# Designing a minibinder for a winged helix-turn-helix regulator

The target is a winged helix-turn-helix transcriptional regulator from Cognatishimia.

Target sequence: MTDQENQGISATNFDIADFIPYRLAVAARAYSEEVAAIYREKFGLSIPEWRVLAHLMKEGKASVRDIEARVTMEKSKVSRAADRLKDRGLLTKRADTMDRRLVHIELTEDGEALMAELIPMVIALQKDFEARLGDDLDGLDRALTRILKDDVK

Starting binder sequence: GLDTPEGFERRMREIAAELRRLGGDPWDKFAFLLATLEDVRRIRSPAFKARFARRLRALAREFIPEMPRQIAFLERQLRRAERGGPDSD

Predicted complex (target, then binder):
Amino acid sequence: MTDQENQGISATNFDIADFIPYRLAVAARAYSEEVAAIYREKFGLSIPEWRVLAHLMKEGKASVRDIEARVTMEKSKVSRAADRLKDRGLLTKRADTMDRRLVHIELTEDGEALMAELIPMVIALQKDFEARLGDDLDGLDRALTRILKDDVK
Amino acid sequence: GLDTPEGFERRMREIAAELRRLGGDPWDKFAFLLATLEDVRRIRSPAFKARFARRLRALAREFIPEMPRQIAFLERQLRRAERGGPDSD
Repeated sequence: MTDQENQGISATNFDIADFIPYRLAVAARAYSEEVAAIYREKFGLSIPEWRVLAHLMKEGKASVRDIEARVTMEKSKVSRAADRLKDRGLLTKRADTMDRRLVHIELTEDGEALMAELIPMVIALQKDFEARLGDDLDGLDRALTRILKDDVK
Repeated sequence: GLDTPEGFERRMREIAAELRRLGGDPWDKFAFLLATLEDVRRIRSPAFKARFARRLRALAREFIPEMPRQIAFLERQLRRAERGGPDSD
């Protein structure tokens, strides 16, 4: 019994609909696509590119290695996204003056302007999602916080 | 309008009220302040545009003081917005 058209079907004795990693993956996909539609359609950004820009907005300047660790993306995807963003004039890259193996990236003025338009739109979608959850929002936030810290315990 | 003293002050009151309503997450306040850059761009009078930008800087320092990087980012966007938009002078 292998049903490759439906991830919810399993040959095991458990119900896949109750399997939390599967439920998280489906939920994450549904809401990530809403957000991606905004930056893809308006600014031509891919998911990896959006994640690099969002990280730089929070941190200002980061090494490529830092971004790989923080945004849960494969190293090659981060590097290619940064190169595409650089080619569009949205970030700069430079070698660290103390350790040339570190490549630092930073938003340009145009990258900052693009993000200033995007952030309110993305936050508005986040608020719509939170409103749909209502009273369950706090419980979800606590659960996600715990899960994301789990690799140290 | 934002080019009149009455419209200007009404909008400032609306912005301050929204910042108070948004509660404890400073990212929500930062995102809202970014959205108000459009107000700066729409002002035709350079004097009102500059005054509006100064008031927004003050609101950012008041409402998101724990986010110095984001305040600096907003200030850069305010300077960019002051240079652009409709030319009223």

Every structure here is a computed model, and every binding outcome is a prediction rather than a measurement.

## Trial 1

The first mutation is F to W at binder position 73, in helix 4, where the phenyl ring rests against target M57, E112 and A116. Relative to the parent (the best design so far, here the starting binder), the predicted outcome is a large loss. The model cannot place the variant reliably, which suggests that the larger indole does not fit.

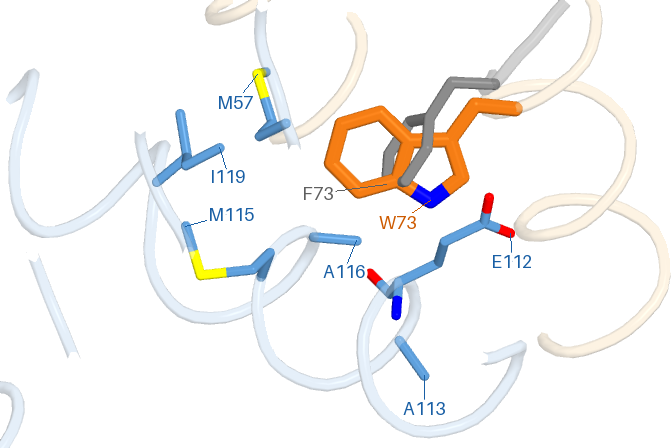
F to W at position 73 near target M57, E112 and A116, with the old side chain gray, the new one orange and target residues blue. The close-ups each come from a single predicted structure, whose polar contacts are dashed; the discussion ignores those that don't recur across predictions.

## Trial 2

Two mutations fall in helix 2: F to M at position 30, which touches target M57, and A to I at 35, which touches target P120. The pair is probably neutral in the prediction, and the parent stays. M30 makes no lasting contact, while I35 still meets P120. Small gains elsewhere, including binder A31 against P120, may offset the lost ring.

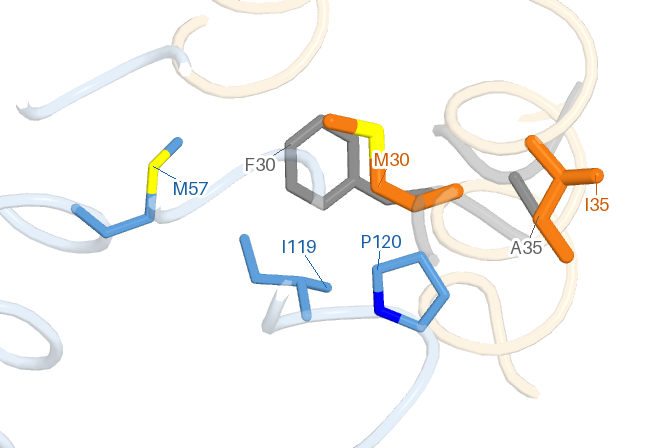
F to M at position 30 and A to I at 35, with target M57, I119 and P120.

## Trial 3

W to R at position 27, which has no persistent target contact, accompanies F to M at 30, next to target M57. The computed result is strongly negative for binding, with no dependable binding arrangement. Since M30 is tolerated in trial 2, suspicion falls on R27, or on removing both aromatic rings together.

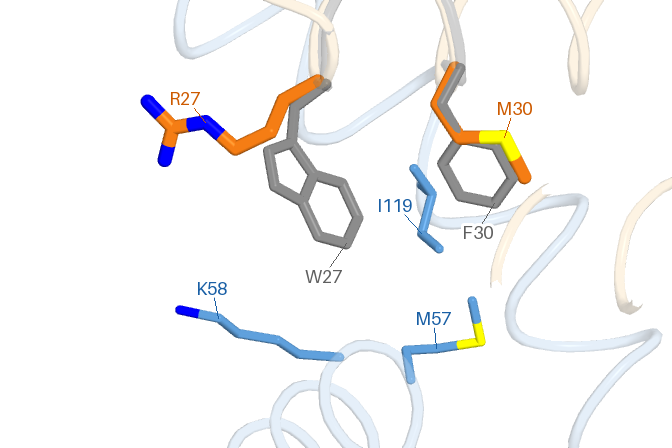
W to R at position 27 and F to M at 30, overlaid on the parent's pose near target M57, K58 and I119.

## Trial 4

A to M at position 31 lengthens a helix 2 side chain that touches target I123. As modeled, it appears to impair binding severely, and the binder's placement becomes uncertain. The alanine methyl probably fills all the available room.

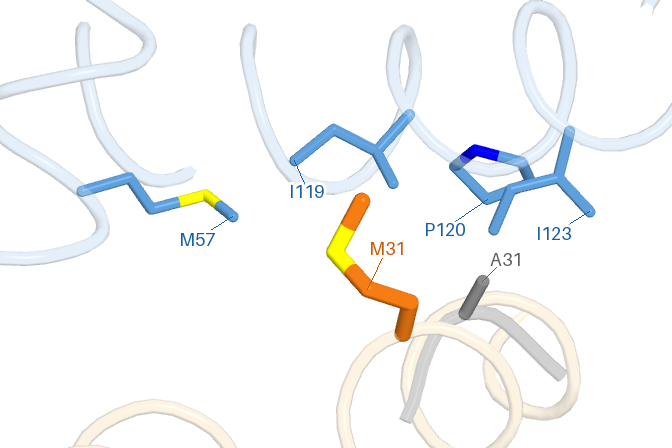
A to M at position 31, with target M57, I119, P120 and I123.

## Trial 5

R to Y at position 80 replaces a helix 4 arginine that forms salt bridges with target E109 and D110 and lies against A113. Computationally, the variant binds less well than the parent, and no clear pose emerges. Tyrosine has no positive charge to offer this acidic patch, a likely reason.

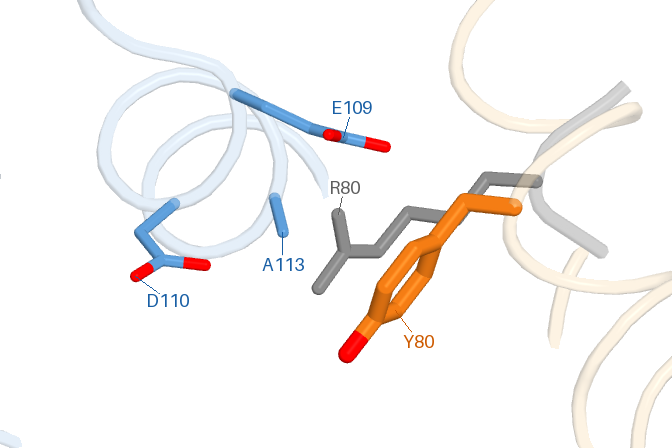
R to Y at position 80, with target E109, D110 and A113.

## Trial 6

W to P at position 27 joins Q to R at 77. W27 has no stable contact, whereas Q77 hydrogen-bonds to target E112 and touches A116. Put simply, the binder is predicted to stick far less tightly, and its position is unresolved. Proline may disturb helix 2, or arginine may crowd the interface; the trial cannot separate them.

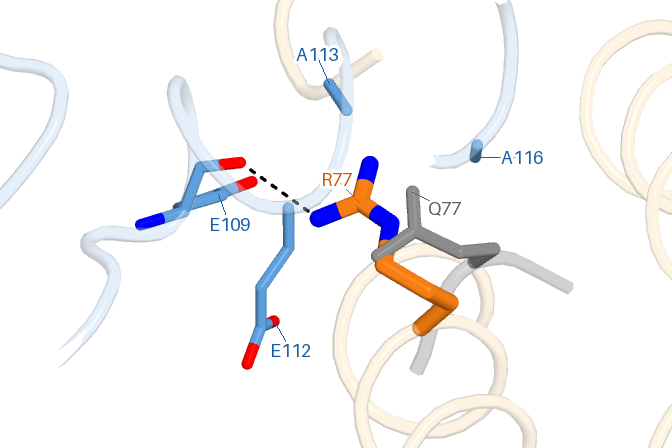
Q to R at position 77, with target E109, E112, A113 and A116.

## Trial 7

The mutations are R to P at position 69 and R to E at 80. R69 hydrogen-bonds to the backbone of target K58 and touches E59, while R80 pairs with E109 and D110. The predicted outcome against the parent is a heavy loss, with no trustworthy pose. Either could be responsible: proline cannot donate that hydrogen bond, and glutamate would face like charges.

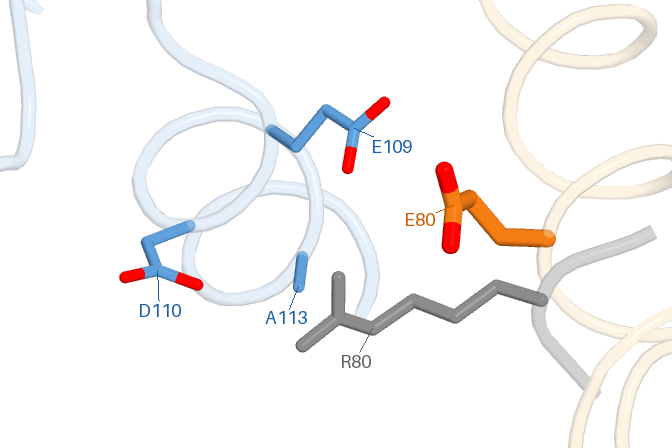
R to E at position 80, with target E109, D110 and A113.

## Trial 8

L to F at position 34 alters the helix 2 residue nestled among target A116, I119 and P120. The prediction marks this as a much worse binder, without a settled pose. The surface is nonpolar, but a broad, rigid ring probably fits it poorly.

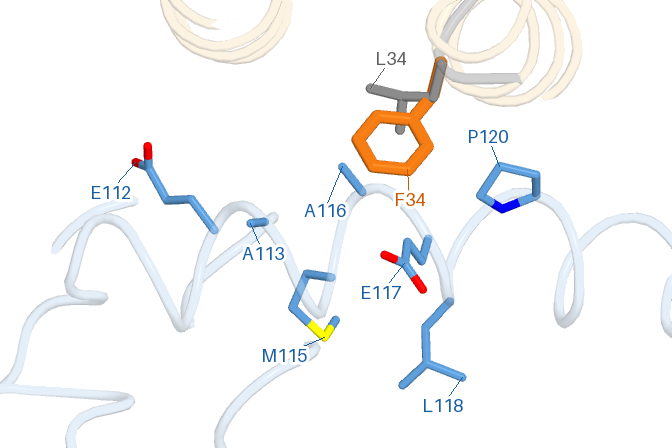
L to F at position 34, overlaid on the parent's pose near target A116 and P120.

## Trial 9

F to I at position 73 again replaces the ring lying against target M57, E112 and A116. The computed result is positive for binding, and the variant becomes the parent.

I73 keeps M57 and E112 but loses A116. Binder R69, Q70 and Q77 gain hydrogen bonds to the backbone of target E59, K58 and E109, respectively, although Q77 leaves A116 and R80 loses its E109 salt bridge. Together with trial 1, this suggests that a smaller nonpolar group lets helix 4 seat more comfortably.

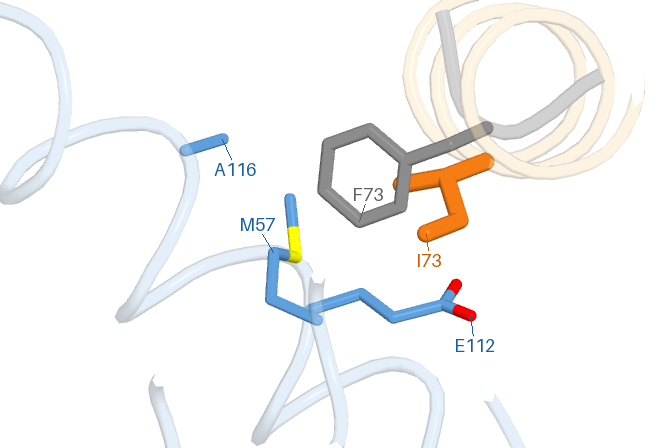
F to I at position 73, with target M57, E112 and A116.

## Trial 10

A to S at position 35, beside target P120, comes with Q to V at 77. Q77 now hydrogen-bonds to the backbone of target E109 and touches E112 and A113. The modeled pair appears to enhance binding, and both mutations are carried forward.

S35 stays against P120 and V77 touches E112 and A116, while binder R83 loses its salt bridge to E109. Nonpolar contact with A116 may outweigh the lost polar bonds, but neither mutation is tested alone.

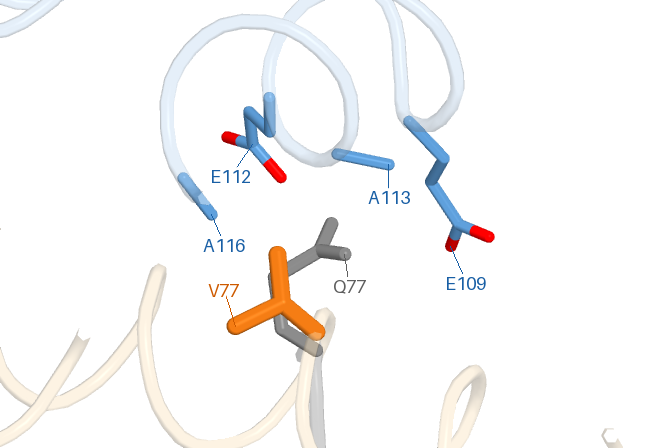
Q to V at position 77, with target E109, E112, A113 and A116.

## Trial 11

This trial combines F to L at position 30, L to A at 37 and R to L at 76. F30 touches target M57, L37 grazes A116, and R76 forms a salt bridge with E112. Computationally, the variant compares very unfavorably with the parent and cannot be placed with confidence. Losing the salt bridge is a plausible cause, as is weaker support for the fold from A37.

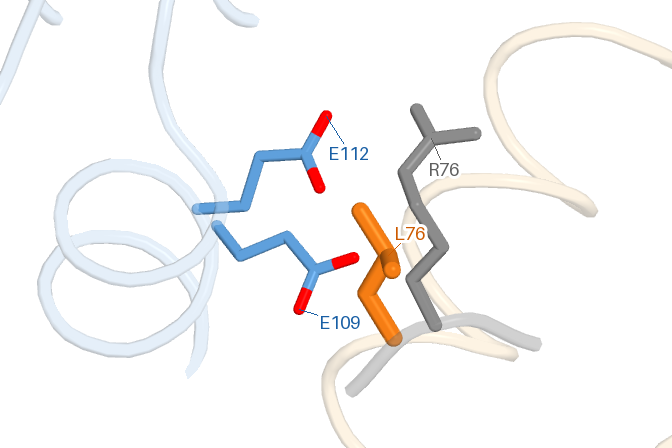
R to L at position 76, overlaid on the parent's pose near target E109 and E112.

## Trial 12

The mutations are D to E at position 28, F to L at 30 and R to A at 57. D28 pairs with target K127, F30 touches target M57, and the binder's own R57, in helix 3, has no regular target contact. The binder is predicted to stick more tightly, and all three enter the parent.

The longer E28 keeps the salt bridge and also lies along K127. L30 only brushes M57, but binder W27 now reaches that methionine and A31 gains target I119. Helix 2 may be settling into a better fit, though no single mutation can take the credit. Evidently L30 alone need not explain trial 11.

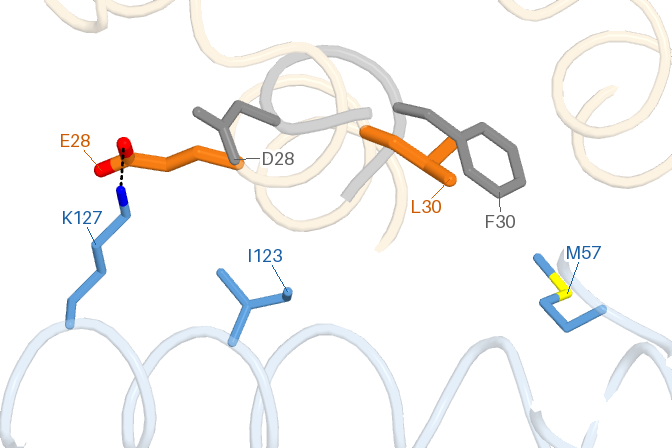
D to E at position 28 and F to L at 30, with target M57, I123 and K127.

## Trial 13

G to S at position 1 changes the binder's N-terminal residue, which has no sustained target contact. The predicted outcome is a wash, and the parent stays. S1 likewise makes no contact, and a regained salt bridge between binder R80 and target E109 brings no clear benefit.

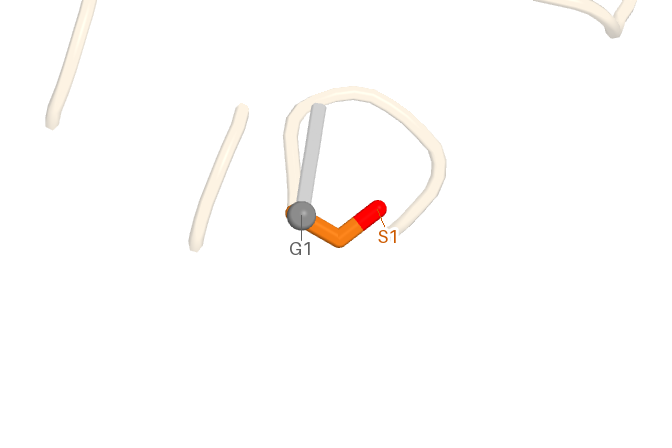
G to S at position 1, with no target residue close enough to draw.

## Trial 14

A to V at position 81 enlarges a helix 4 residue that does not engage the target. The prediction points to a better binder, and V81 is kept. Valine does not engage the target either, so the contacts leave the gain unexplained.

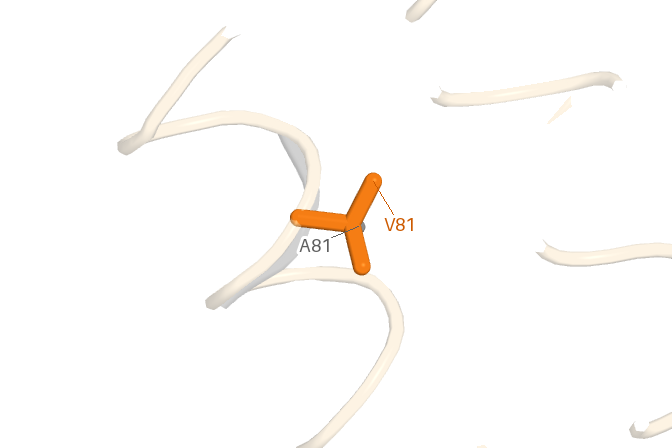
A to V at position 81, with no target residue near enough to show.

## Trial 15

L to E at position 30 replaces the leucine that brushes target M57. The computed result is strongly negative for binding.

E30 still skims M57, and binder R69 gains a hydrogen bond to the M57 backbone. However, the close contacts of W27 with target M57, E28 with K127 and A31 with I119 disappear. A charge in this nonpolar setting probably unseats helix 2, so even a lightly touching residue can matter.

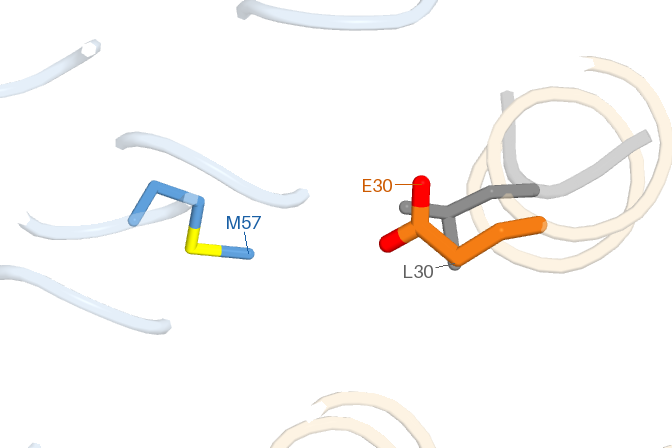
L to E at position 30, with target M57.

## Trial 16

D to E at position 25 lengthens a loop residue that forms a salt bridge with target K127. In the model, binding appears essentially unaffected, and D25 is retained. E25 loses the bridge, which may be dispensable because binder E28 also pairs with K127.

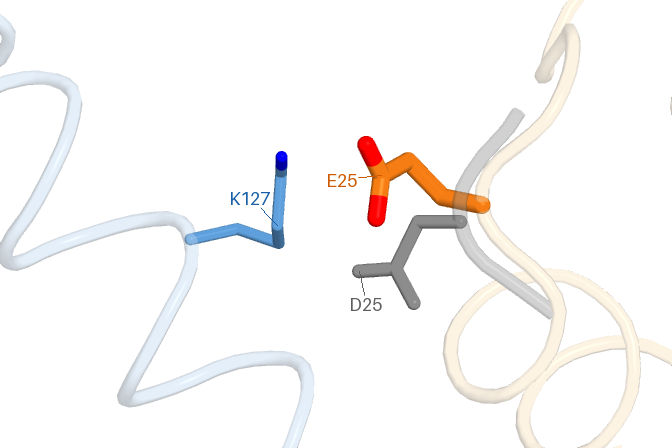
D to E at position 25, with target K127.

## Trial 17

A to K at position 31 accompanies R to K at 69. A31 touches target I119 and I123, while R69 lies against E59 and hydrogen-bonds to its backbone. Computationally, the variant binds far less well than the parent and finds no reliable pose. A long, charged residue between the isoleucines is the likelier culprit, given trial 4, although K69 may contribute.

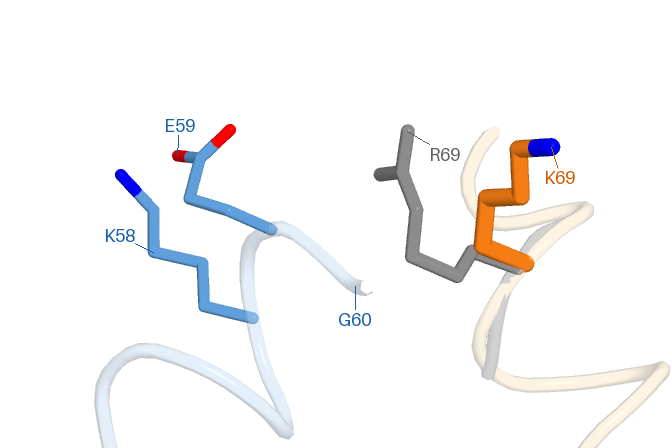
R to K at position 69, overlaid on the parent's pose near target K58, E59 and G60.

## Trial 18

W to V at position 27 is paired with A to N at 31. W27 now rests against target M57 and K58, and A31 against I119 and I123. The binder is predicted to stick much less tightly, with its placement in doubt. Valine probably cannot match the indole's reach, and asparagine brings a larger, polar group to a snug nonpolar site; their shares are unknown.

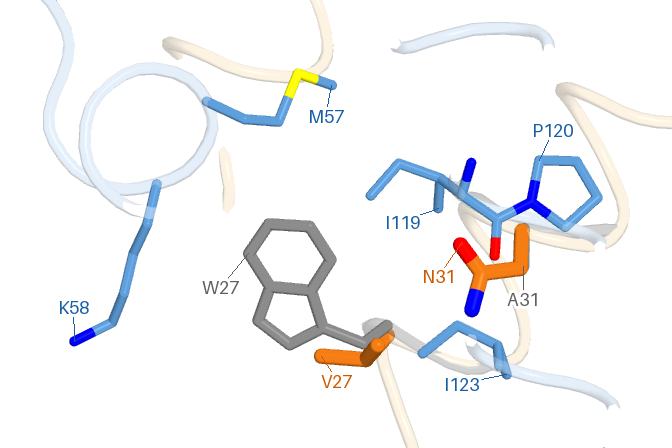
W to V at position 27 and A to N at 31, overlaid on the parent's pose near target M57, K58, I119 and I123.

## What the target wants from a binder

The best design comes from trial 14 and carries E28, L30, S35, A57, I73, V77 and V81. It is predicted to bind far better than the starting binder, with a confidently modeled interface.

Final binder sequence: GLDTPEGFERRMREIAAELRRLGGDPWEKLAFLLSTLEDVRRIRSPAFKARFARRLAALAREFIPEMPRQIAILERVLRRVERGGPDSD

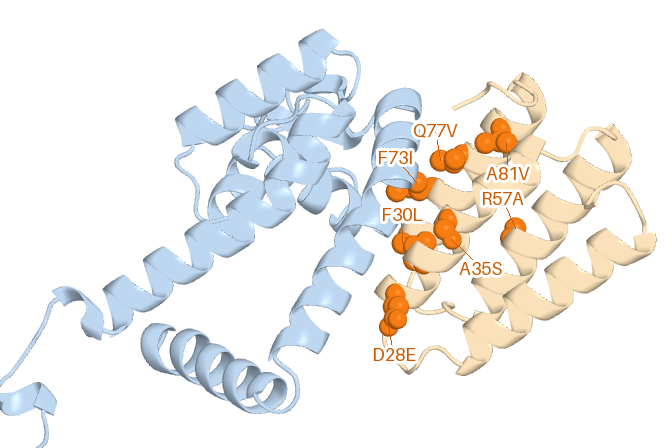
The final complex, with the target pale blue, the binder pale orange and side chains that differ from the start as orange spheres.

The predictions favor compact nonpolar side chains at the center of an interface built from binder helices 2 and 4. A31 meets target I119 and I123, L34 meets A116, I119 and P120, and I73 and V77 together cover M57, E112 and A116. Beside them, the models favor keeping W27 against target M57 and K58, with an uncharged, nonpolar residue at 30. Position 35, against target P120, seems more tolerant.

Around this center, the predictions favor complementary charges and hydrogen bonds. Binder R76, R80 and R83 pair with target E112, D110 and E109, respectively, the last bridge being present again in the final model. Binder E28 and, less critically, D25 pair with target K127, while R69 and Q70 hydrogen-bond to the target backbone from M57 to E59.

The clearest things to avoid, by these predictions, are added bulk at 31, 34 or 73, a negative charge at 30 and loss of the positive charge at 80. Replacements at 27, 69 and 76 also fare badly, though they are tested only alongside other mutations.